# Fitting a minibinder to a Streptomyces nucleic acid-binding protein

How does a small protein grip a surface that mixes charge with grease? The site on this target, a nucleic acid-binding protein from Streptomyces, offers helices bearing arginines and small hydrophobic side chains, alongside loops with aromatic rings and exposed backbone. A binder must cover nonpolar surface while compensating polar groups for the water they lose.

Target sequence: MATTYDFPSDLLAGQEELHQVRAELTALLKRLPWSVEPLDGFSDDNGWRKVERPASPGWSADEQAEVEKLRQRERELAVFVSTHRYWSEITGADQVSARSELKRAHETPPAGTPPRDA

Starting binder, 89 residues in four helices: SKVKDIIILEKLVKKSLKGLSPKDVIKKLKKSGKKLVKKFGISKKVVGKATKKVEKEIKNYYPKPNKKVSDKDADQAADPFFEIILDYF

Computed backbone of the complex, before any changes:
């Protein structure tokens, strides 16, 4: 499966955590109200199109902080993965393939158990 | 790296969203998408996906296109655009 490229373990762990952070962020946003600030509900057919929205209680300070924490961690991991020195060891012809394979690595479990978070 | 430069662009774009209506937020993000294609070589298909998703979500959240939104809600509305772009990498 991942035998084409022998990714460093820290790169694999970083990509795995990136997937987990993105999934966690998506799940959190699905649970949160549709607006960050409290807003009244509305029913309107004179805007872009007919829309009906319930009132939003907004997000608590803790909810806002958790979203910000996840977004910050996502960006840190994206930088870590994209700037890893492994990519300088790969020829230009293989970089597109290797990068694509890394992104798909979460679909195939690694051989070992991850020792701890990234 | 391109990812670092995109994150810097995201911060600049979010500052420029202050005081804007939903219509103007969409317009600003479309302009940023053109820069991502031209300057960073991001796929037109990826930028199109990001633009379409955020436009749909903004219209669903804020049906009054000319009514200004809070700074926090403008930032949150822009986040899915940049999430799709960064996920490309």
């Amino acid at each position: 499966m991942a035998t084409t490229y022998d990714f460093p373990s820290d790169l694999l762990a970083g990509q795995e955590e990136l997937h987990q952070v993105r999934a966690e962020l998506t799940a959190l946003l699905k649970r949160l109200p549709w607006s960050v600030e409290p807003l009244d509900g509305f029913s309107d057919d004179n805007g872009w199109r007919k829309v009906e929205r319930p009132a939003s209680p907004g997000w608590s300070a803790d909810e806002q902080a958790e979203v910000e924490k996840l977004r910050q961690r996502e960006r840190e991991l994206a930088v870590f993965v994209s700037t890893h020195r492994y990519w300088s060891e790969i020829t230009g012809a293989d970089q597109v393939s290797a990068r694509s394979e890394l992104k798909r690595a979460h679909e195939t479990p690694p051989a070992g158990t991850p020792p701890r978070d990234a | 790296s391109k990812v670092k430069d995109i994150i810097i662009l995201e911060k600049l774009v979010k500052k420029s969203l202050k005081g804007l209506s939903p219509k103007d937020v969409i317009k600003k993000l479309k302009k940023s998408g053109k820069k991502l294609v031209k300057k960073f070589g991001i796929s037109k298909k990826v930028v199109g996906k990001a633009t379409k998703k955020v436009e749909k979500e903004i219209k669903n959240y804020y049906p009054k296109p000319n009514k200004k939104v809070s700074d926090k809600d403008a930032d949150q509305a822009a986040d899915p655009f940049f999430e799709i772009i960064l996920d490309y990498f």

Every structure and outcome here comes from computational prediction, with no binding measured. Each step makes one or more replacements in the incumbent, the best design so far. Replaced residues always belong to the binder, and target residues are identified as such.

## 1. Val3→Phe and Lys72→Gln

With Val3→Phe and Lys72→Gln, predicted affinity falls sharply. In helix 1, phenylalanine meets the same target Ala78, Val79 and Ser82 as valine does. In helix 4, glutamine stays against target Val36 but loses lysine's salt bridge to target Glu37 and hydrogen bond to target Gln64. Either added bulk or lost polar pairing could be responsible, and neither replacement is kept.

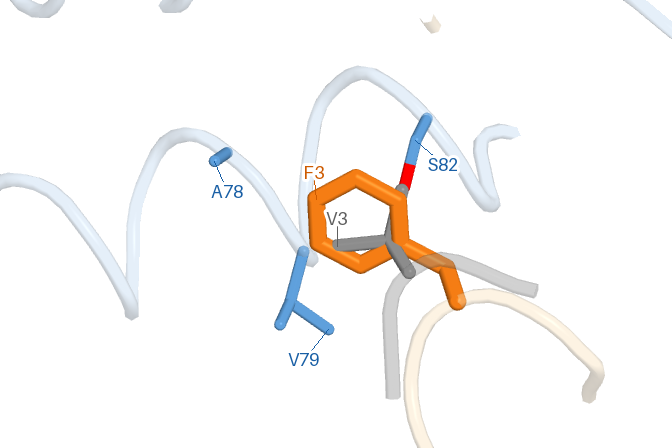
Val3→Phe beside target Ala78, Val79 and Ser82, with the old side chain gray, the new one orange and target residues blue. Here and below, any dashes link polar atoms that lie close in one sampled model; only those that persist from model to model count as bonds in the text.

## 2. Pro63→Leu

Pro63→Leu leaves predicted affinity about level. This loop proline rests on target Phe42 and Val51 and hydrogen-bonds through its backbone to target Trp48. Leucine retains only the Val51 contact, suggesting that the others contribute little here. A tie leaves the incumbent in place.

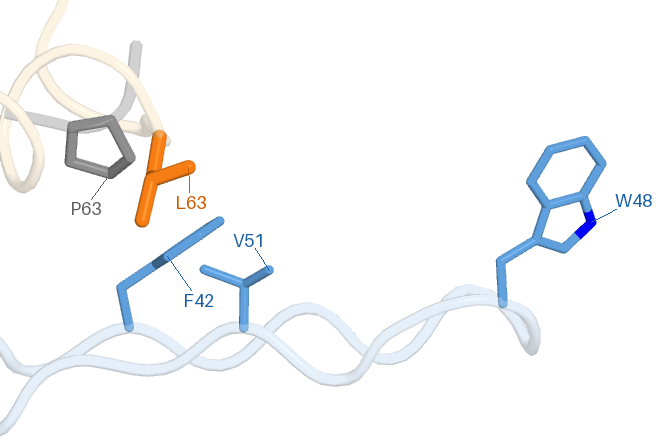
Pro63→Leu with target Phe42, Trp48 and Val51.

## 3. Tyr61→Arg

Tyr61→Arg, in helix 3, makes no appreciable difference to predicted binding. Both side chains lie against target Trp34, so arginine's long chain and flat charged end can plausibly stand in for the ring.

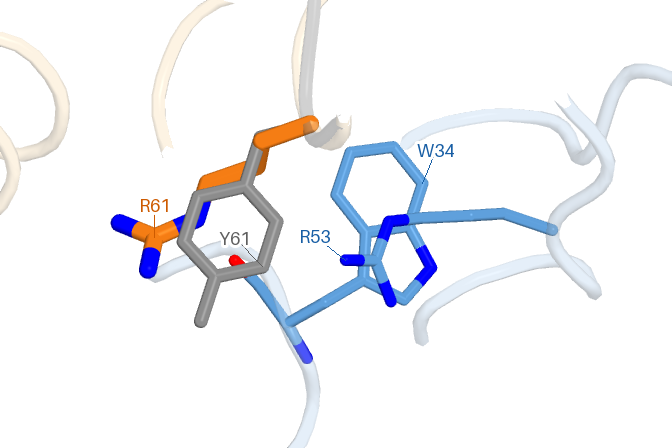
Tyr61→Arg near target Trp34 and Arg53.

## 4. Glu83→Asp

Predicted affinity holds steady with Glu83→Asp. The shorter acid in helix 4 still bridges to target Arg71 and Arg75, and no longer sits close to the like charge of target Glu74. Easing that apparent repulsion brings no net benefit, so glutamate stays.

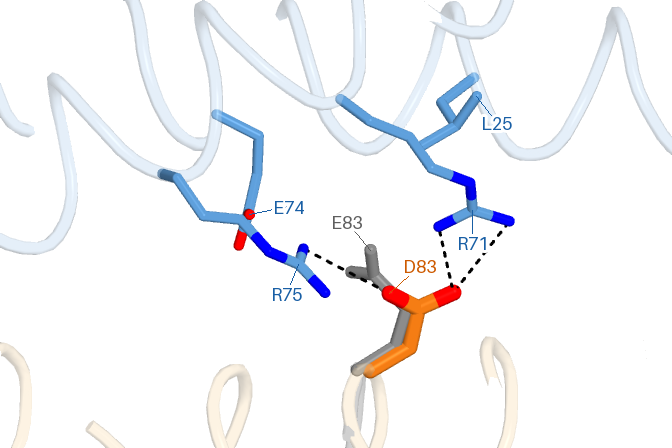
Glu83→Asp among target Leu25, Arg71, Glu74 and Arg75.

## 5. Leu86→Pro

Leu86→Pro is predicted to impair binding severely. Leucine leans on target Arg75 while its backbone hydrogen-bonds to target Arg22. The variant cannot be placed reliably, so its contacts are unknown. Proline lacks an amide hydrogen and restricts the backbone, and may therefore distort the end of helix 4.

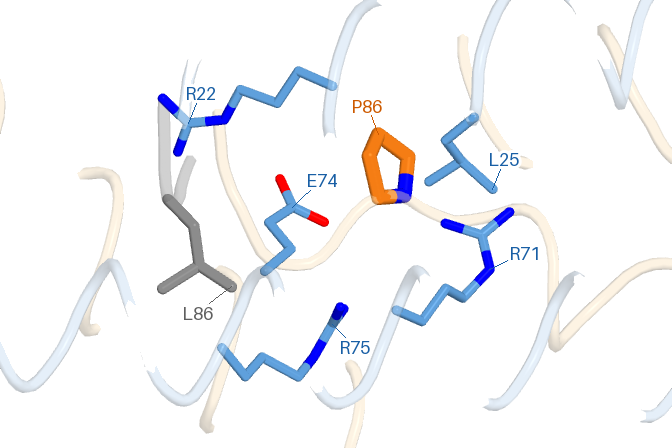
Leu86→Pro, laid onto the earlier design's pose, with target Arg22, Leu25, Arg71, Glu74 and Arg75.

## 6. Lys59→Pro

After Lys59→Pro, predicted affinity is essentially unchanged. Lysine's contact with target Trp48 gives way to a backbone hydrogen bond with target Arg49. Proline is tolerated at this spot in helix 3, so its cost seems to depend on location, but it is not adopted.

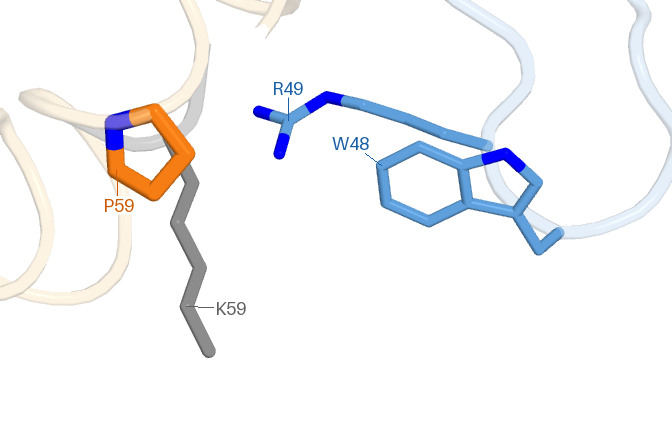
Lys59→Pro beside target Trp48 and Arg49.

## 7. Glu10→Asp and Tyr88→Asp

Combining Glu10→Asp with Tyr88→Asp makes predicted affinity fall steeply. In the incumbent, Glu10 in helix 1 forms a salt bridge with target Arg75, and the Tyr88 backbone in helix 4 hydrogen-bonds to target Lys103. No trustworthy arrangement emerges for the variant. Shorter reach at position 10 or new charge at 88 might matter, but their effects cannot be separated.

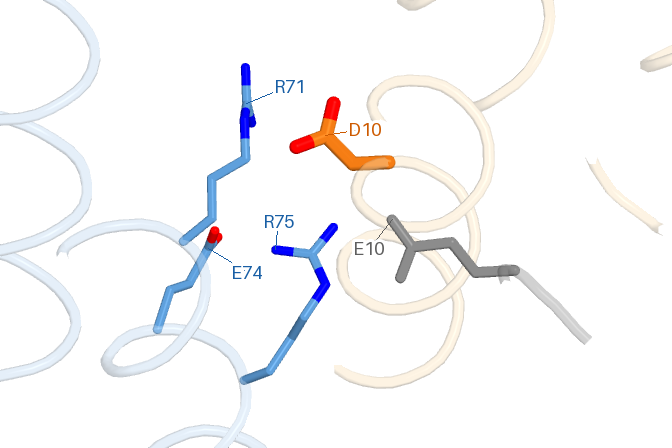
Glu10→Asp, superimposed on the earlier design's pose, with target Arg71, Glu74 and Arg75.

## 8. Tyr88→Asn

Tyr88→Asn is predicted to be neutral for binding. The hydrogen bond to target Lys103 survives, as suits an interaction made by the binder's backbone. The aromatic ring appears dispensable, although that does not show that aspartate is harmless here.

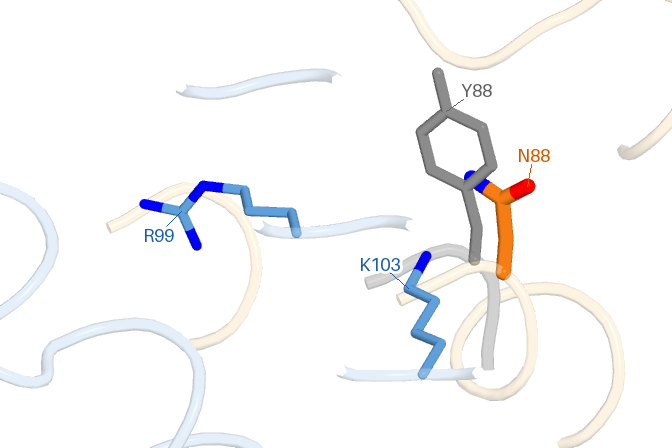
Tyr88→Asn near target Arg99 and Lys103.

## 9. Asp87→Asn

Predicted affinity scarcely moves with Asp87→Asn. Near the end of helix 4, a salt bridge to target Arg22 becomes a hydrogen bond, and the residues remain packed together. A neutral polar partner apparently serves this arginine about as well as an acid.

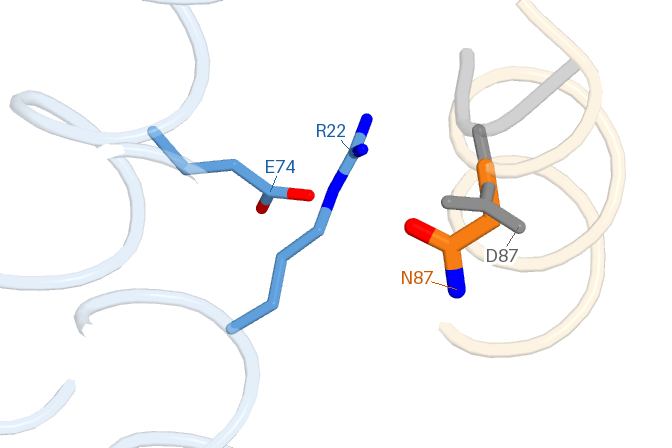
Asp87→Asn with target Arg22 and Glu74.

## 10. Glu10→Leu

Glu10→Leu is predicted to impair binding. The salt bridge to target Arg75 disappears, and leucine finds no lasting partner. Along the same helix, binder Val3 loses target Ala78 and binder Ile7 loses target Arg75, hinting that the glutamate helps seat helix 1.

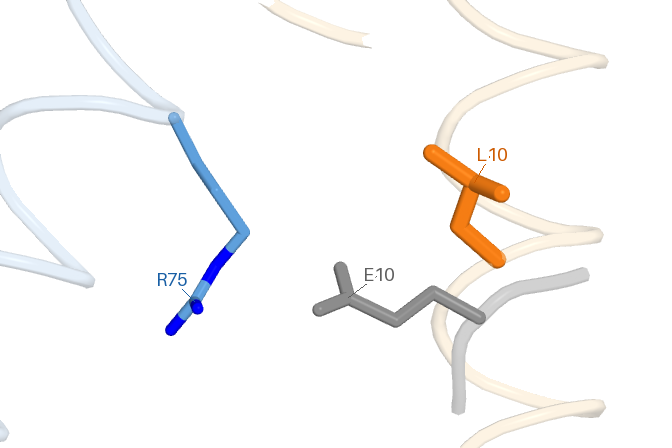
Glu10→Leu beside target Arg75.

## 11. Glu10→Gln and Asp73→Asn

When Glu10→Gln accompanies Asp73→Asn, predicted affinity falls. Uncharged Gln10 only grazes target Arg75, and binder Glu83 also loses its bridge to that arginine. In helix 4, Asn73 preserves the hydrogen bonds to the backbone of target Val36 and Glu37, though its packing shifts. Lost charge pairing would fit step 10, but either replacement may contribute.

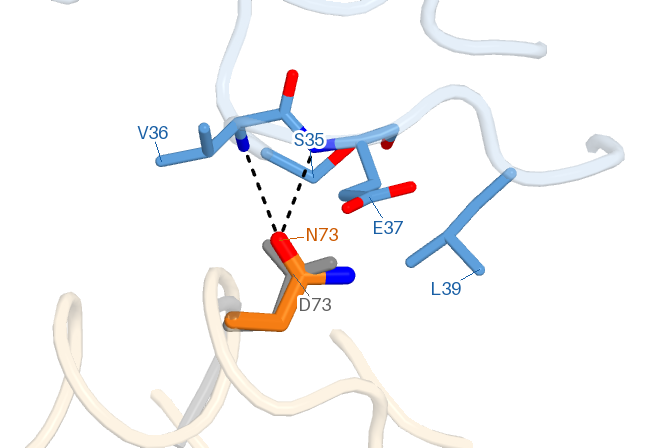
Asp73→Asn against target Ser35, Val36, Glu37 and Leu39.

## 12. Lys4→Ala and Asp79→Ser

With Lys4→Ala and Asp79→Ser, predicted affinity rises, and both enter the incumbent. In helix 1, Lys4 rests on target Val79, which alanine hardly reaches. In helix 4, Asp79 forms a salt bridge with target Arg71, which serine merely brushes. These diminished contacts do not explain the gain. Removing charges might lower the cost of shedding water, but neither replacement can take the credit alone.

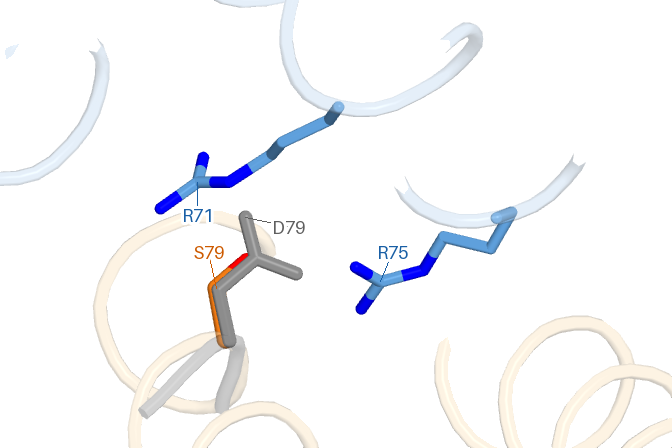
Asp79→Ser near target Arg71 and Arg75.

## 13. Glu83→Asp and Phe89→Leu

Glu83→Asp plus Phe89→Leu roughly matches the new incumbent in predicted affinity, and is set aside. Aspartate again keeps the bridges to target Arg71 and Arg75. At the binder's terminus, phenylalanine and leucine alike make only glancing contact with target Lys103.

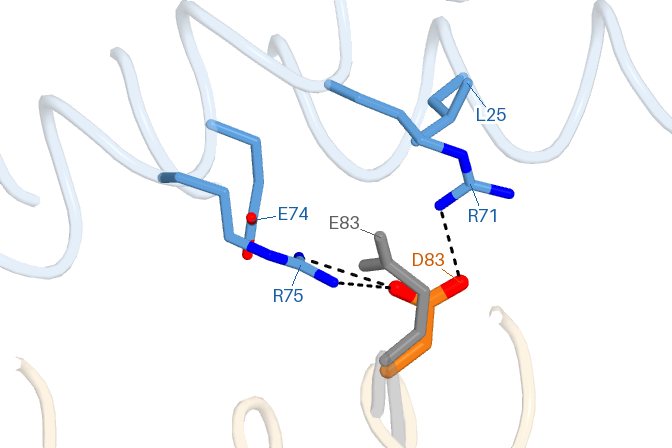
Glu83→Asp with target Leu25, Arg71, Glu74 and Arg75.

## 14. Glu10→Val

Predicted affinity falls with Glu10→Val. Valine gives up the salt bridge to target Arg75 and makes no persistent contact in return. Its branching is also unfavorable in helices, but helix-friendly leucine loses ground too, so the missing charge pair is the likelier common cause.

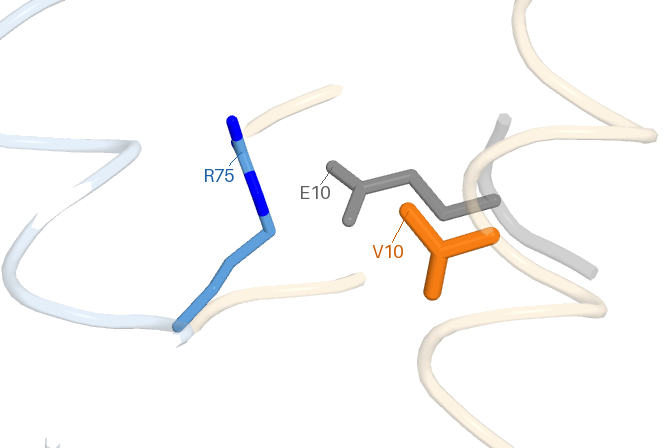
Glu10→Val beside target Arg75.

## 15. Pro65→Ile

Pro65→Ile has little effect on predicted binding. The loop proline touches target Trp48, whereas isoleucine has no stable contact. As in steps 2 and 6, contact with this tryptophan seems expendable.

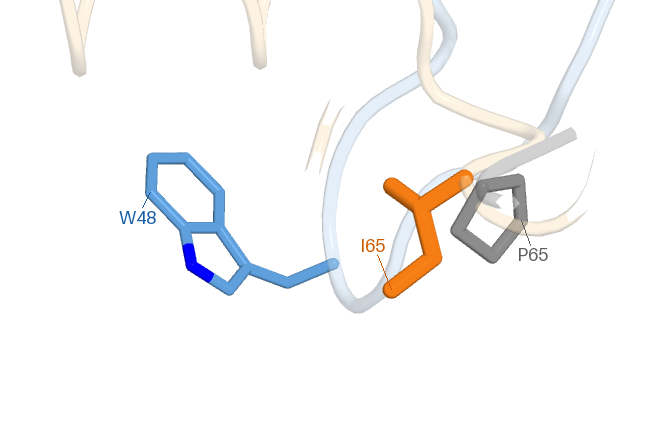
Pro65→Ile near target Trp48.

## 16. Ser79→Gln

Ser79→Gln leaves predicted affinity much as it is, and serine stays. Glutamine lies along target Arg71 and hydrogen-bonds to it. That arginine meanwhile gains a salt bridge with binder Asp75, loses its bridge with binder Glu83 and sits near the like charge of binder Lys14. The gains and losses may cancel.

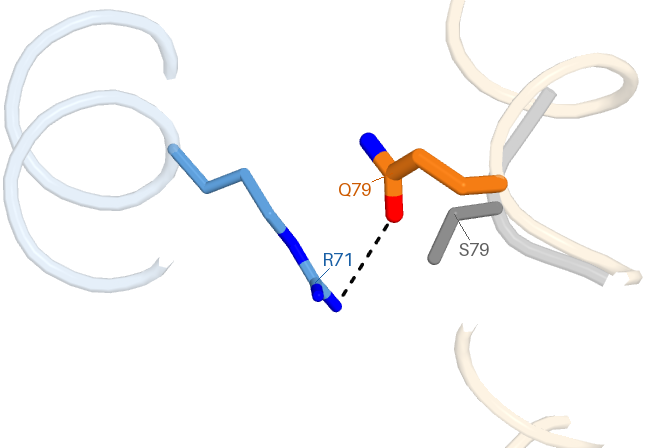
Ser79→Gln with target Arg71.

## 17. Ile7→Lys and Phe89→Trp

Together, Ile7→Lys and Phe89→Trp are predicted to impair binding greatly. In helix 1, position 7 moves from target Arg75 to target Val79. Trp89 settles on target Ser82, and binder Leu86 loses its backbone hydrogen bond to target Arg22. Lysine may be repelled by the arginine, or the larger ring may displace the binder; this pair cannot tell us which.

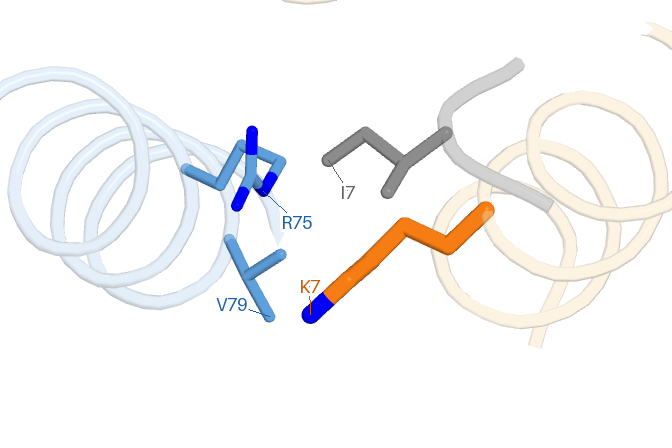
Ile7→Lys beside target Arg75 and Val79.

## 18. Pro80→Met

Pro80→Met is predicted to improve binding and joins the incumbent. Proline has no sustained target contact, and methionine only skims target Trp34 and Arg71. Elsewhere, binder Glu57 gains contact with target Trp34, binder Tyr61 hydrogen-bonds to that tryptophan's backbone, and the backbone of binder Asn60 bonds to target Arg53. Some packing is lost, including binder Tyr62 on target Trp34. Removing a proline from within helix 4 may let the binder seat itself better.

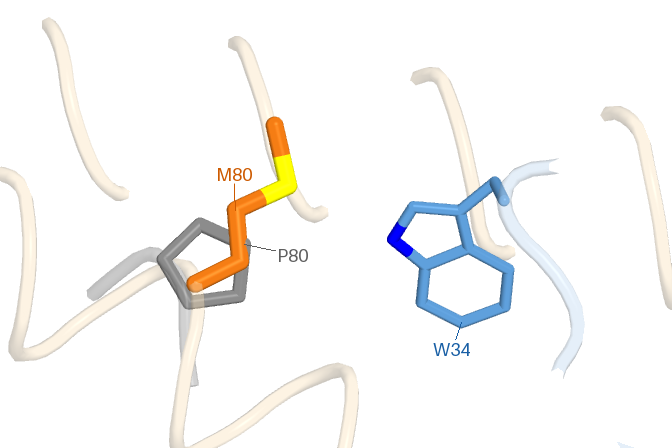
Pro80→Met near target Trp34.

## 19. Asp87→Glu and Phe89→Leu

Predicted affinity stays about level with Asp87→Glu and Phe89→Leu, so neither is retained. Glutamate touches target Arg22 without aspartate's salt bridge, and leucine remains at the fringe of target Lys103. This agrees with step 9, where the bridge also appears optional.

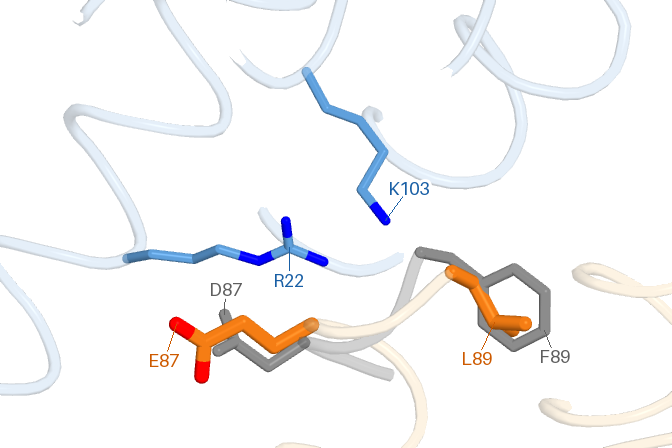
Asp87→Glu and Phe89→Leu with target Arg22 and Lys103.

## What this target wants from a binder

The best design comes from step 18 and carries Lys4→Ala, Asp79→Ser and Pro80→Met. Its interface is confidently modelled, and its predicted binding is far better than that of the starting design.

Final sequence: SKVADIIILEKLVKKSLKGLSPKDVIKKLKKSGKKLVKKFGISKKVVGKATKKVEKEIKNYYPKPNKKVSDKDADQAASMFFEIILDYF

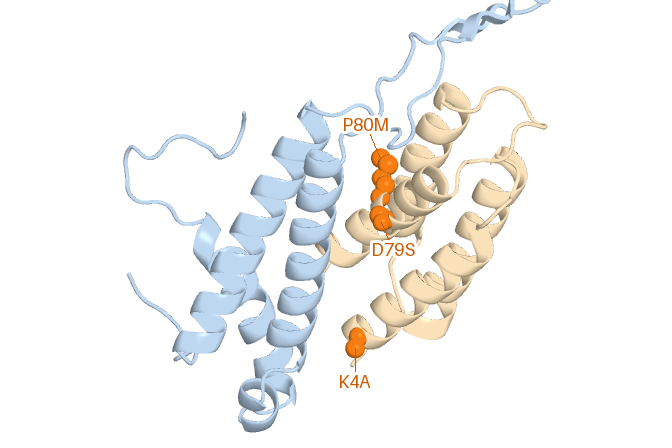
The whole final complex, with the target pale blue, the binder pale orange and side chains that differ from the start as orange spheres.

The predictions favor surrounding target Arg75 with acids and nonpolar packing. The clearest case is binder Glu10, since every variant replacing it fares worse. Binder position 83 accepts either acid to bridge target Arg71 and Arg75. Binder Ile7 and Leu86 supply the packing, while binder Val3 covers the patch around target Val79, although positions 3 and 7 are tested only in paired replacements.

Along the target loop from Trp34 to Glu37, the best model uses hydrogen-bonding side chains, binder Tyr61, Asp73 and Gln76, to engage the backbone, with binder Lys72 reaching target Gln64 nearby. These roles rest mainly on modelled contacts. The predictions also favor methionine over proline at binder position 80, and alanine at 4 together with an uncharged polar residue at 79.

Binder positions 59, 61, 63, 65, 87 and 88 each tolerate a single replacement without gain, so a visible contact need not be an important one. The changes to avoid, on these predictions, are a hydrophobic residue at 10, proline at 86, and the pairings of Phe3 with Gln72, Asp10 with Asp88, Gln10 with Asn73, and Lys7 with Trp89.